User: An asparagine set in a loop of glycines and prolines marks this site on a DUF4440 domain-containing protein from a Gemmatimonadota bacterium.

The target, possibly one domain of the protein, is: MVDISREVRMRPCSLRLPWSTAVFLAALLSAAGCRAPTSDASALSAQDVAAIKATLETWKQASLAGDWPAFFGHFTEDAVWIGPNGPPVEGLATIQQGTWFRALEEELVPVQIDGRGDLAFARGTLSLLLDQKGAGKREGTFLTILRKQPGGSWRMAVYSFAF

The starting 64-residue minibinder is: MERYGFFRRWARSDEAAPPRRRILRLARRAGVPSLTDEQLGRAAFIHEMLGDAEPIEAYLEELR

Computed backbone of the complex, before any changes:
Amino acid sequence: MVDISREVRMRPCSLRLPWSTAVFLAALLSAAGCRAPTSDASALSAQDVAAIKATLETWKQASLAGDWPAFFGHFTEDAVWIGPNGPPVEGLATIQQGTWFRALEEELVPVQIDGRGDLAFARGTLSLLLDQKGAGKREGTFLTILRKQPGGSWRMAVYSFAF
Amino acid sequence: MERYGFFRRWARSDEAAPPRRRILRLARRAGVPSLTDEQLGRAAFIHEMLGDAEPIEAYLEELR
């Protein structure tokens, strides 16, 4: 909760080696060569990718079950829902005001997941059959922006889809 | 049992005027001359998710 947490170069290049002075000198020379730009030290880990996939999977299962507390629990409080045929809906409280229909069939297939730090996106294909007569099965694409939560889970901050 | 609060509010907004006019036209054709706020909200939800007339018409026929 500190203002100065900007991603400063938190990487002291000084390596603490317990060895002899010669090792320290070699480490210093290596440090000069190892000063390759710190790529985003916050690139997504394999654990992050797995957690994002878990969010999408459990969110899908909530939709299929009509489990609305679980469904909405996968969103941030400031989430934005961008459906294909209406204006963006801003804020989880507003999104929750409607009663959502369960999916009779749903697939969310991530094709690409990438990100940095506590911010990521997932995009892919969507297949959906809503519990509404005459709906017919729809296929399309989705894009979601996710934020990492305390504890390592990820929630959707934006969900956008189209058929 | 179902709530359509956002879609009721959206369906009454200026932003939903074209979809609302289409829904009401489809309702008149289906022999449903008026819709309650909940029914309009349901139809607006269907429109927002699906866009096509067929599921809206199917819903309207259930109301007839």

How are mutations to the binder judged?

Model: Every structure and every effect on binding here is computed, not measured. Each trial is compared with the baseline, the best design up to that point.

User: What does E62->Y do?

Model: The binder's E62, in helix 4, only grazes the target's K133. With tyrosine, the design is far less likely to bind, by the model. No reliable pose emerges, and so faint a contact does not explain why.

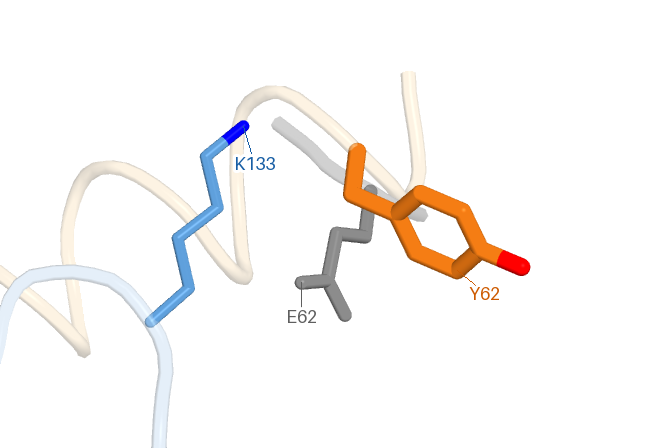
E62->Y is overlaid on the baseline pose near K133, with the old side chain gray, the new one orange and target residues blue. Throughout, dashed lines are the polar contacts of just the one model drawn; the text goes by what most predictions agree on, which may be fewer bonds.

User: And F6->Q?

Model: F6, in helix 1, rests against the target's V89 and T94. The predicted chance of binding hardly moves. Glutamine leans on the target's Q97 instead, perhaps trading one contact for another. The baseline stays.

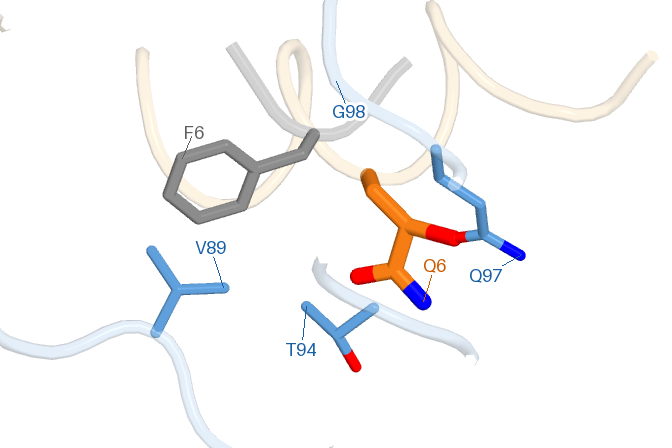
F6->Q is shown with the target's V89, T94, Q97 and G98.

User: What about E54->R with E62->N?

Model: These helix 4 glutamates brush the target's G134 and K133, respectively. Binding becomes much less likely, by the model, which finds no dependable pose. Both designs lacking E62 fare badly, hinting that its charge matters, but E54->R could contribute here.

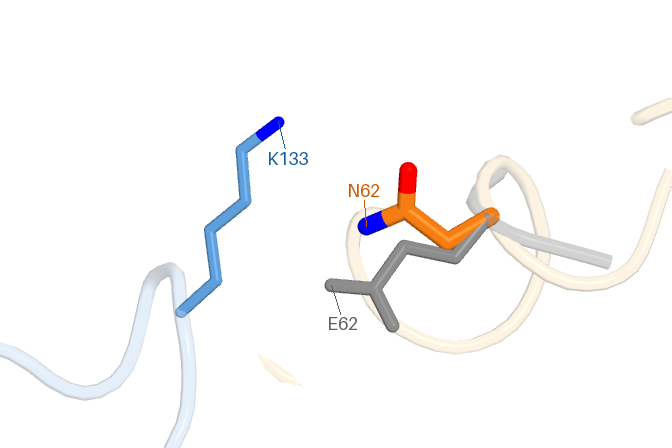
E62->N is overlaid on the baseline pose beside the target's K133.

User: How do Y4->W and E48->Y fare together?

Model: Y4, in the opening loop, skims the target's Q97 and T99. E48, in helix 3, lies against G83 and G86 and hydrogen-bonds to G83 and N85. The model makes this design far more likely to bind, and it becomes the baseline.

W4 forms a backbone hydrogen bond with the target's Q97 and rests on T99. Y48 keeps the bonds to G83 and N85, adds one to the P87 backbone, and lies against W81 and P87. An aromatic ring plausibly suits this glycine- and proline-rich surface, though neither mutation can take sole credit.

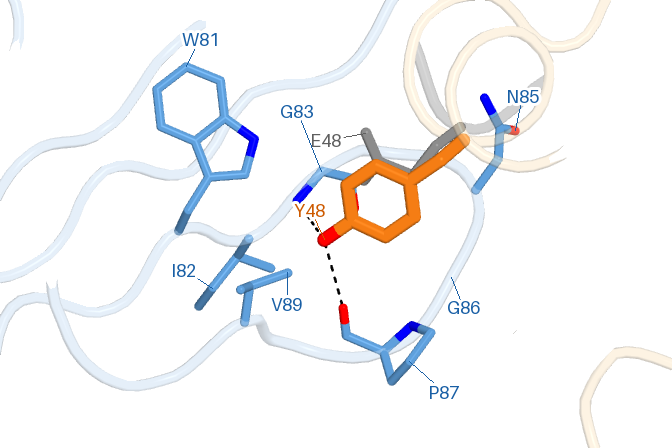
E48->Y is shown with the target's W81, I82, G83, N85, G86, P87 and V89.

User: What happens with M1->Q and F7->W?

Model: M1 has no lasting target contact, and F7, in helix 1, just reaches the target's V89. The pair is more likely to bind, by the model, and is carried forward. Q1 stays free, while W7 settles against V89. The binder's R42 and L50 also gain contacts with T99 and Q132, respectively. The larger ring may cover the valine better, but its effect is not isolated.

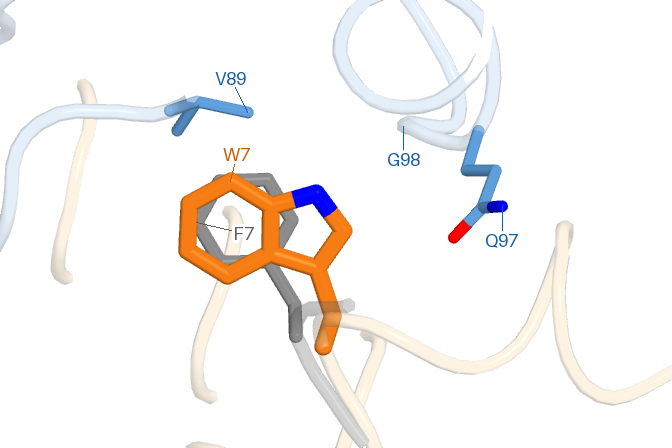
F7->W is shown with the target's V89, Q97 and G98.

User: What does W4->S do?

Model: In this baseline, W4 makes only glancing contact with the target's Q97. Serine leaves the design far less likely to bind, by the model, with no trustworthy pose. Bulk may help organize the opening loop, but the contacts alone cannot account for the drop.

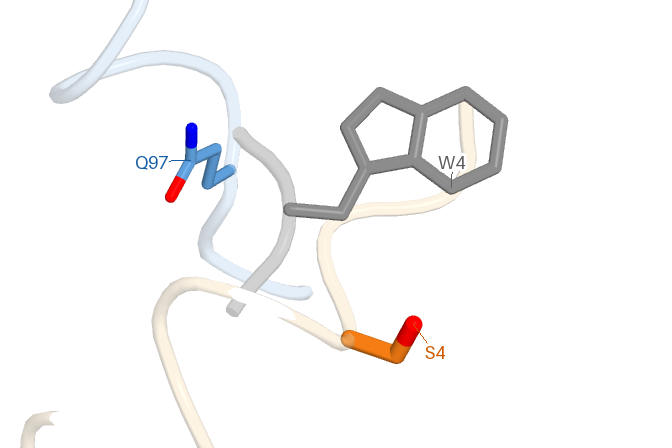
W4->S is overlaid on the baseline pose near the target's Q97.

User: And G5->D with R42->S?

Model: G5, in helix 1, grazes the target's Q97. R42, in helix 3, lies against T99 and F101 and hydrogen-bonds to Q132 and the T99 backbone. By the model, binding is about as likely as before, so the baseline stands. D5 still grazes Q97, and S42 scarcely reaches T99, suggesting that the arginine's bonds are dispensable.

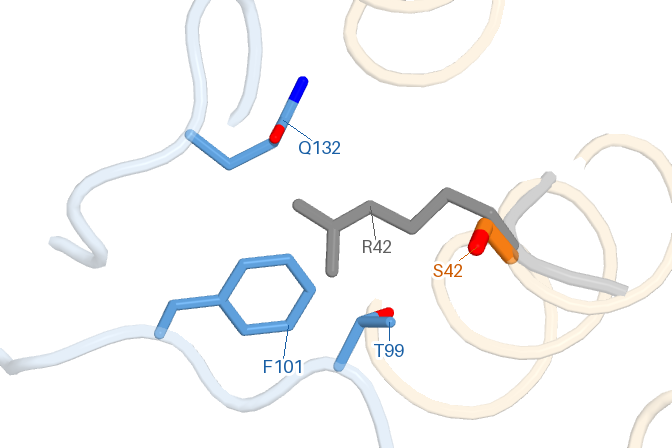
R42->S is shown with the target's T99, F101 and Q132.

User: How about Y48->P with E54->K?

Model: Y48 covers the target's W81 and much of the loop from G83 to V89, making hydrogen bonds there, while E54 rests on G134. This pair is less likely to bind, by the model. P48 touches only N85 and G86, K54 barely meets G134, and the binder's R42 loses its hydrogen bonds. Proline lacks both the aromatic ring and a backbone NH, a likely cause, although K54 may contribute.

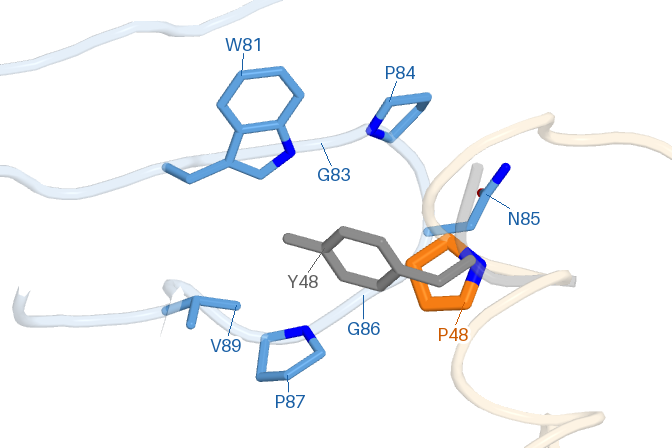
Y48->P is shown with the target's W81, G83, P84, N85, G86, P87 and V89.

User: What comes of L50->M and G51->S?

Model: L50, ending helix 3, sits against the target's Q132, A135 and R138, and its backbone hydrogen-bonds to R138. G51, in the following loop, brushes N85. The model sees no real change in the likelihood of binding, and neither mutation is kept. M50 retains the R138 bond and shifts toward F101 and L130, while S51 bonds to N85. These gains may be offset by the binder's R42 losing its hydrogen bonds.

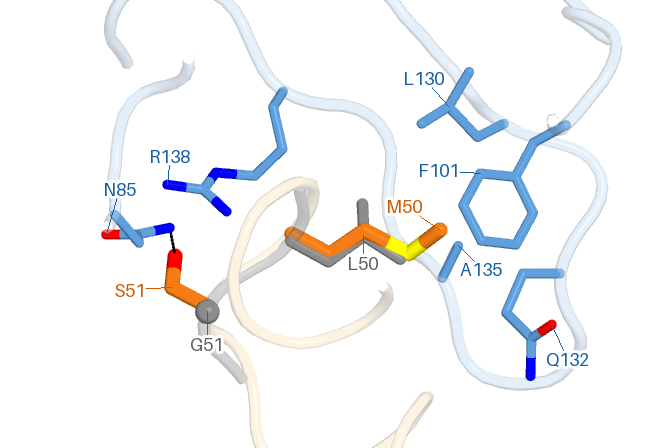
L50->M and G51->S are shown with the target's N85, F101, L130, Q132, A135 and R138.

User: And W10->Y?

Model: W10, in helix 1, lies over the target's G86 and P87. Tyrosine is about equally likely to bind, by the model, so W10 stays. Y10 gives up G86 but keeps P87, suggesting that either ring can cover the proline.

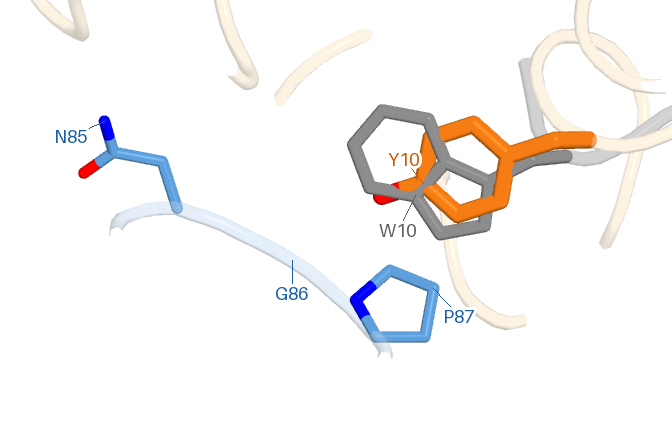
W10->Y is shown with the target's N85, G86 and P87.

User: What about E2->R with E54->R?

Model: E2, in the opening loop, skims the target's Q97, and E54 rests on G134. The predicted chance of binding stays level, as does the choice of baseline. R2 has no persistent contact, and R54 still meets G134. This apparent tolerance points toward E62->N as the trouble in the earlier pair, albeit on a different baseline.

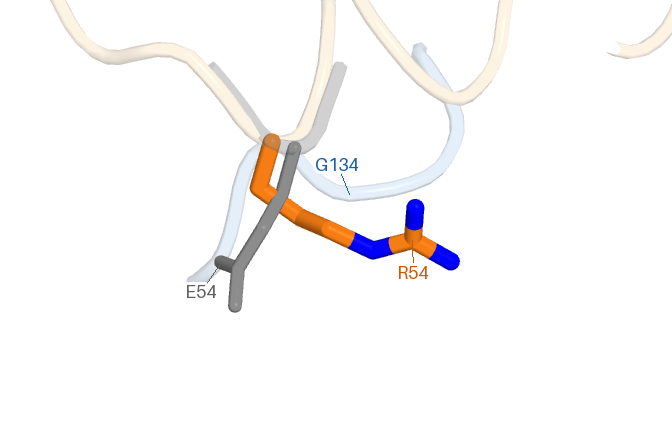
E54->R is shown beside the target's G134.

User: How do F45->V and D52->L fare?

Model: F45, in helix 3, lies along the target's G98, T99, W100 and F101. D52, in the loop after that helix, forms a salt bridge with R138. By the model, the design is much less likely to bind, and it cannot be placed with confidence. Valine has less reach and leucine has no charge to pair with arginine, so either could be responsible.

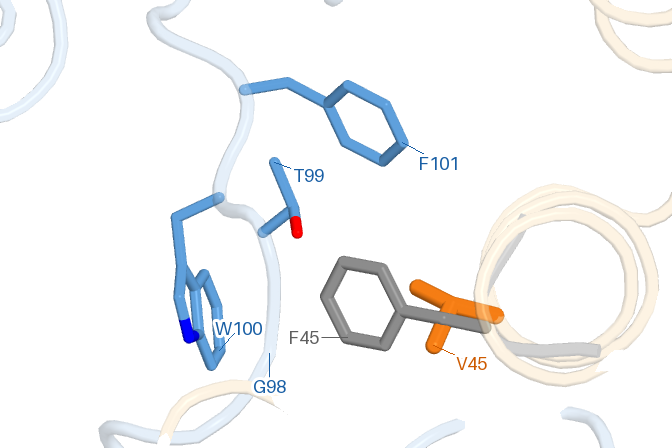
F45->V is overlaid on the baseline pose with the target's G98, T99, W100 and F101.

User: And R3->Q with Y59->D?

Model: R3, in the opening loop, and Y59, in helix 4, lightly touch the target's Q97 and Q132, respectively. The modelled likelihood of binding falls sharply, and no convincing pose remains. Those slight contacts do not explain it, though Y59 might support the binder's own fold.

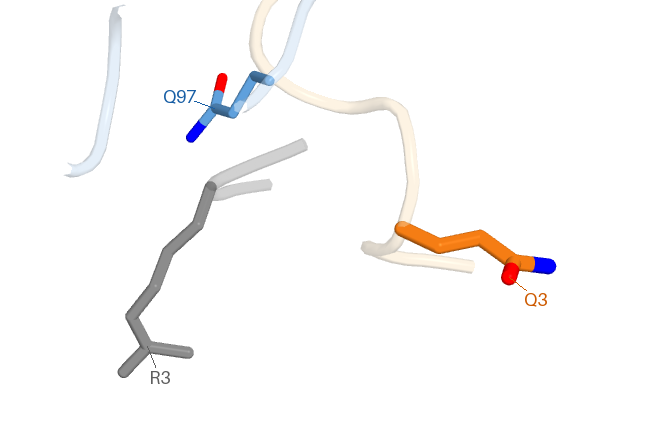
R3->Q is overlaid on the baseline pose near the target's Q97.

User: What does F6->Q do alongside H47->F?

Model: F6 rests on the target's V89 and T94, with a backbone hydrogen bond to Q97. H47, in helix 3, touches N85 and bonds to it through the backbone. Together the mutations make binding far less likely, by the model.

Q6 loses V89, F47 keeps the N85 contacts, and the binder's W10 and L50 lose G86 and Q132, respectively. F6->Q alone is neutral on the starting design, which casts suspicion on H47->F, but the baseline differs and the contacts give no clear answer.

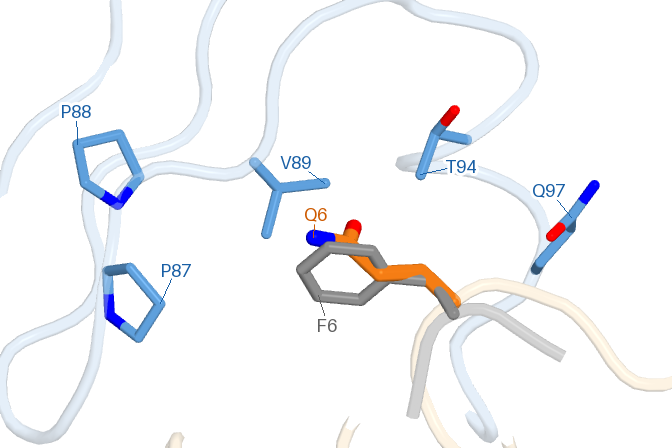
F6->Q is shown with the target's P87, P88, V89, T94 and Q97.

User: How about W10->A with E54->R?

Model: W10 covers the target's G86 and P87, and E54 meets G134. The result is less likely to bind, by the model. A10 has no stable target contact, while R54 still meets G134. Since Y10 and R54 appear tolerated in other trials, losing the ring over P87 is the likelier cause.

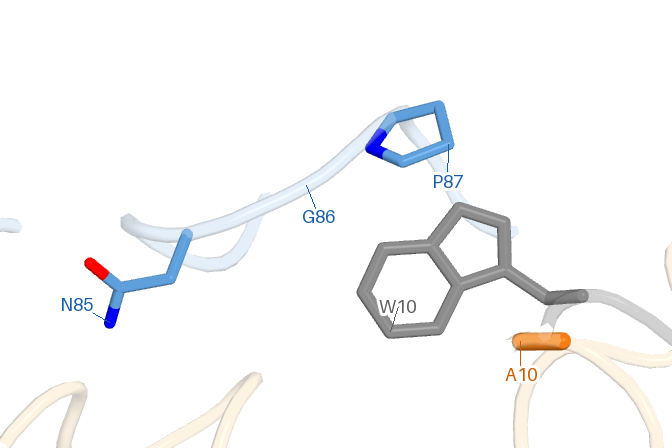
W10->A is shown with the target's N85, G86 and P87.

User: What does F45->R do?

Model: F45 lies along the target's G98 through F101. With arginine, the design is more likely to bind, by the model, and becomes the baseline. R45 rests against W100 and hydrogen-bonds to the T99 backbone, while the binder's R42 lets go of T99 and Q132. Arginine probably suits this spot because it can reach the tryptophan, as phenylalanine does, and also donate a hydrogen bond.

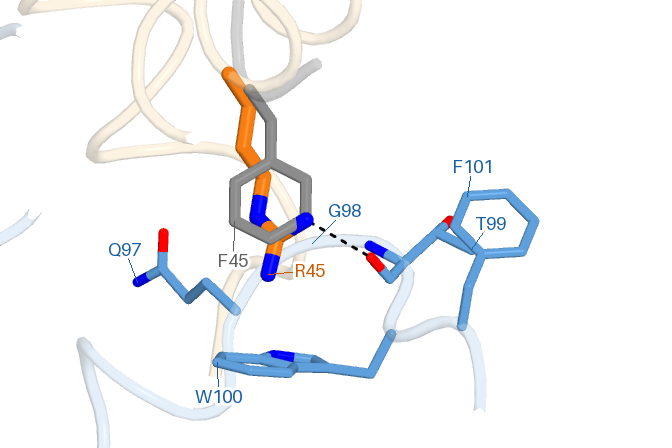
F45->R is shown with the target's Q97, G98, T99, W100 and F101.

User: Which design is best overall?

Model: The one carrying M1->Q, Y4->W, F7->W, E48->Y and F45->R. It has a confidently predicted interface and is far more likely to bind than the start, by the model.

Its sequence is: QERWGFWRRWARSDEAAPPRRRILRLARRAGVPSLTDEQLGRAARIHYMLGDAEPIEAYLEELR

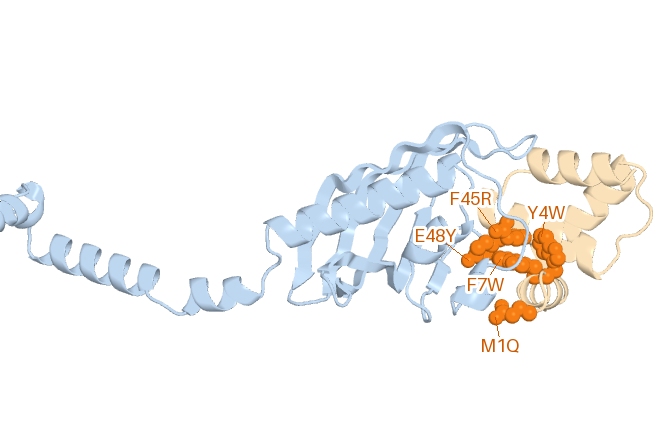
The final complex shows the target in pale blue, the binder in pale orange and the mutated side chains as orange spheres.

User: What does this target want from a binder?

Model: The predictions favor aromatic side chains around the target's N85 loop: tyrosine at binder position 48, reaching W81 and bonding to the loop's backbone, tryptophan at 7 against V89, and tryptophan or tyrosine at 10 over P87. Along the target's Q97 to W100, they favor a bulky residue at 4 and arginine at 45. The best design also keeps M49 against the target's W81 and F161, and L50 and an acidic D52 at R138, though none of these three is tested alone.

Binder positions 2, 5, 42, 50, 51 and 54 appear to accept some change. The predictions argue against small residues at 4 or 10, proline at 48 and replacing E62, and against the pairs F45->V with D52->L, R3->Q with Y59->D, and F6->Q with H47->F. A residue that scarcely touches the target is not necessarily safe to mutate.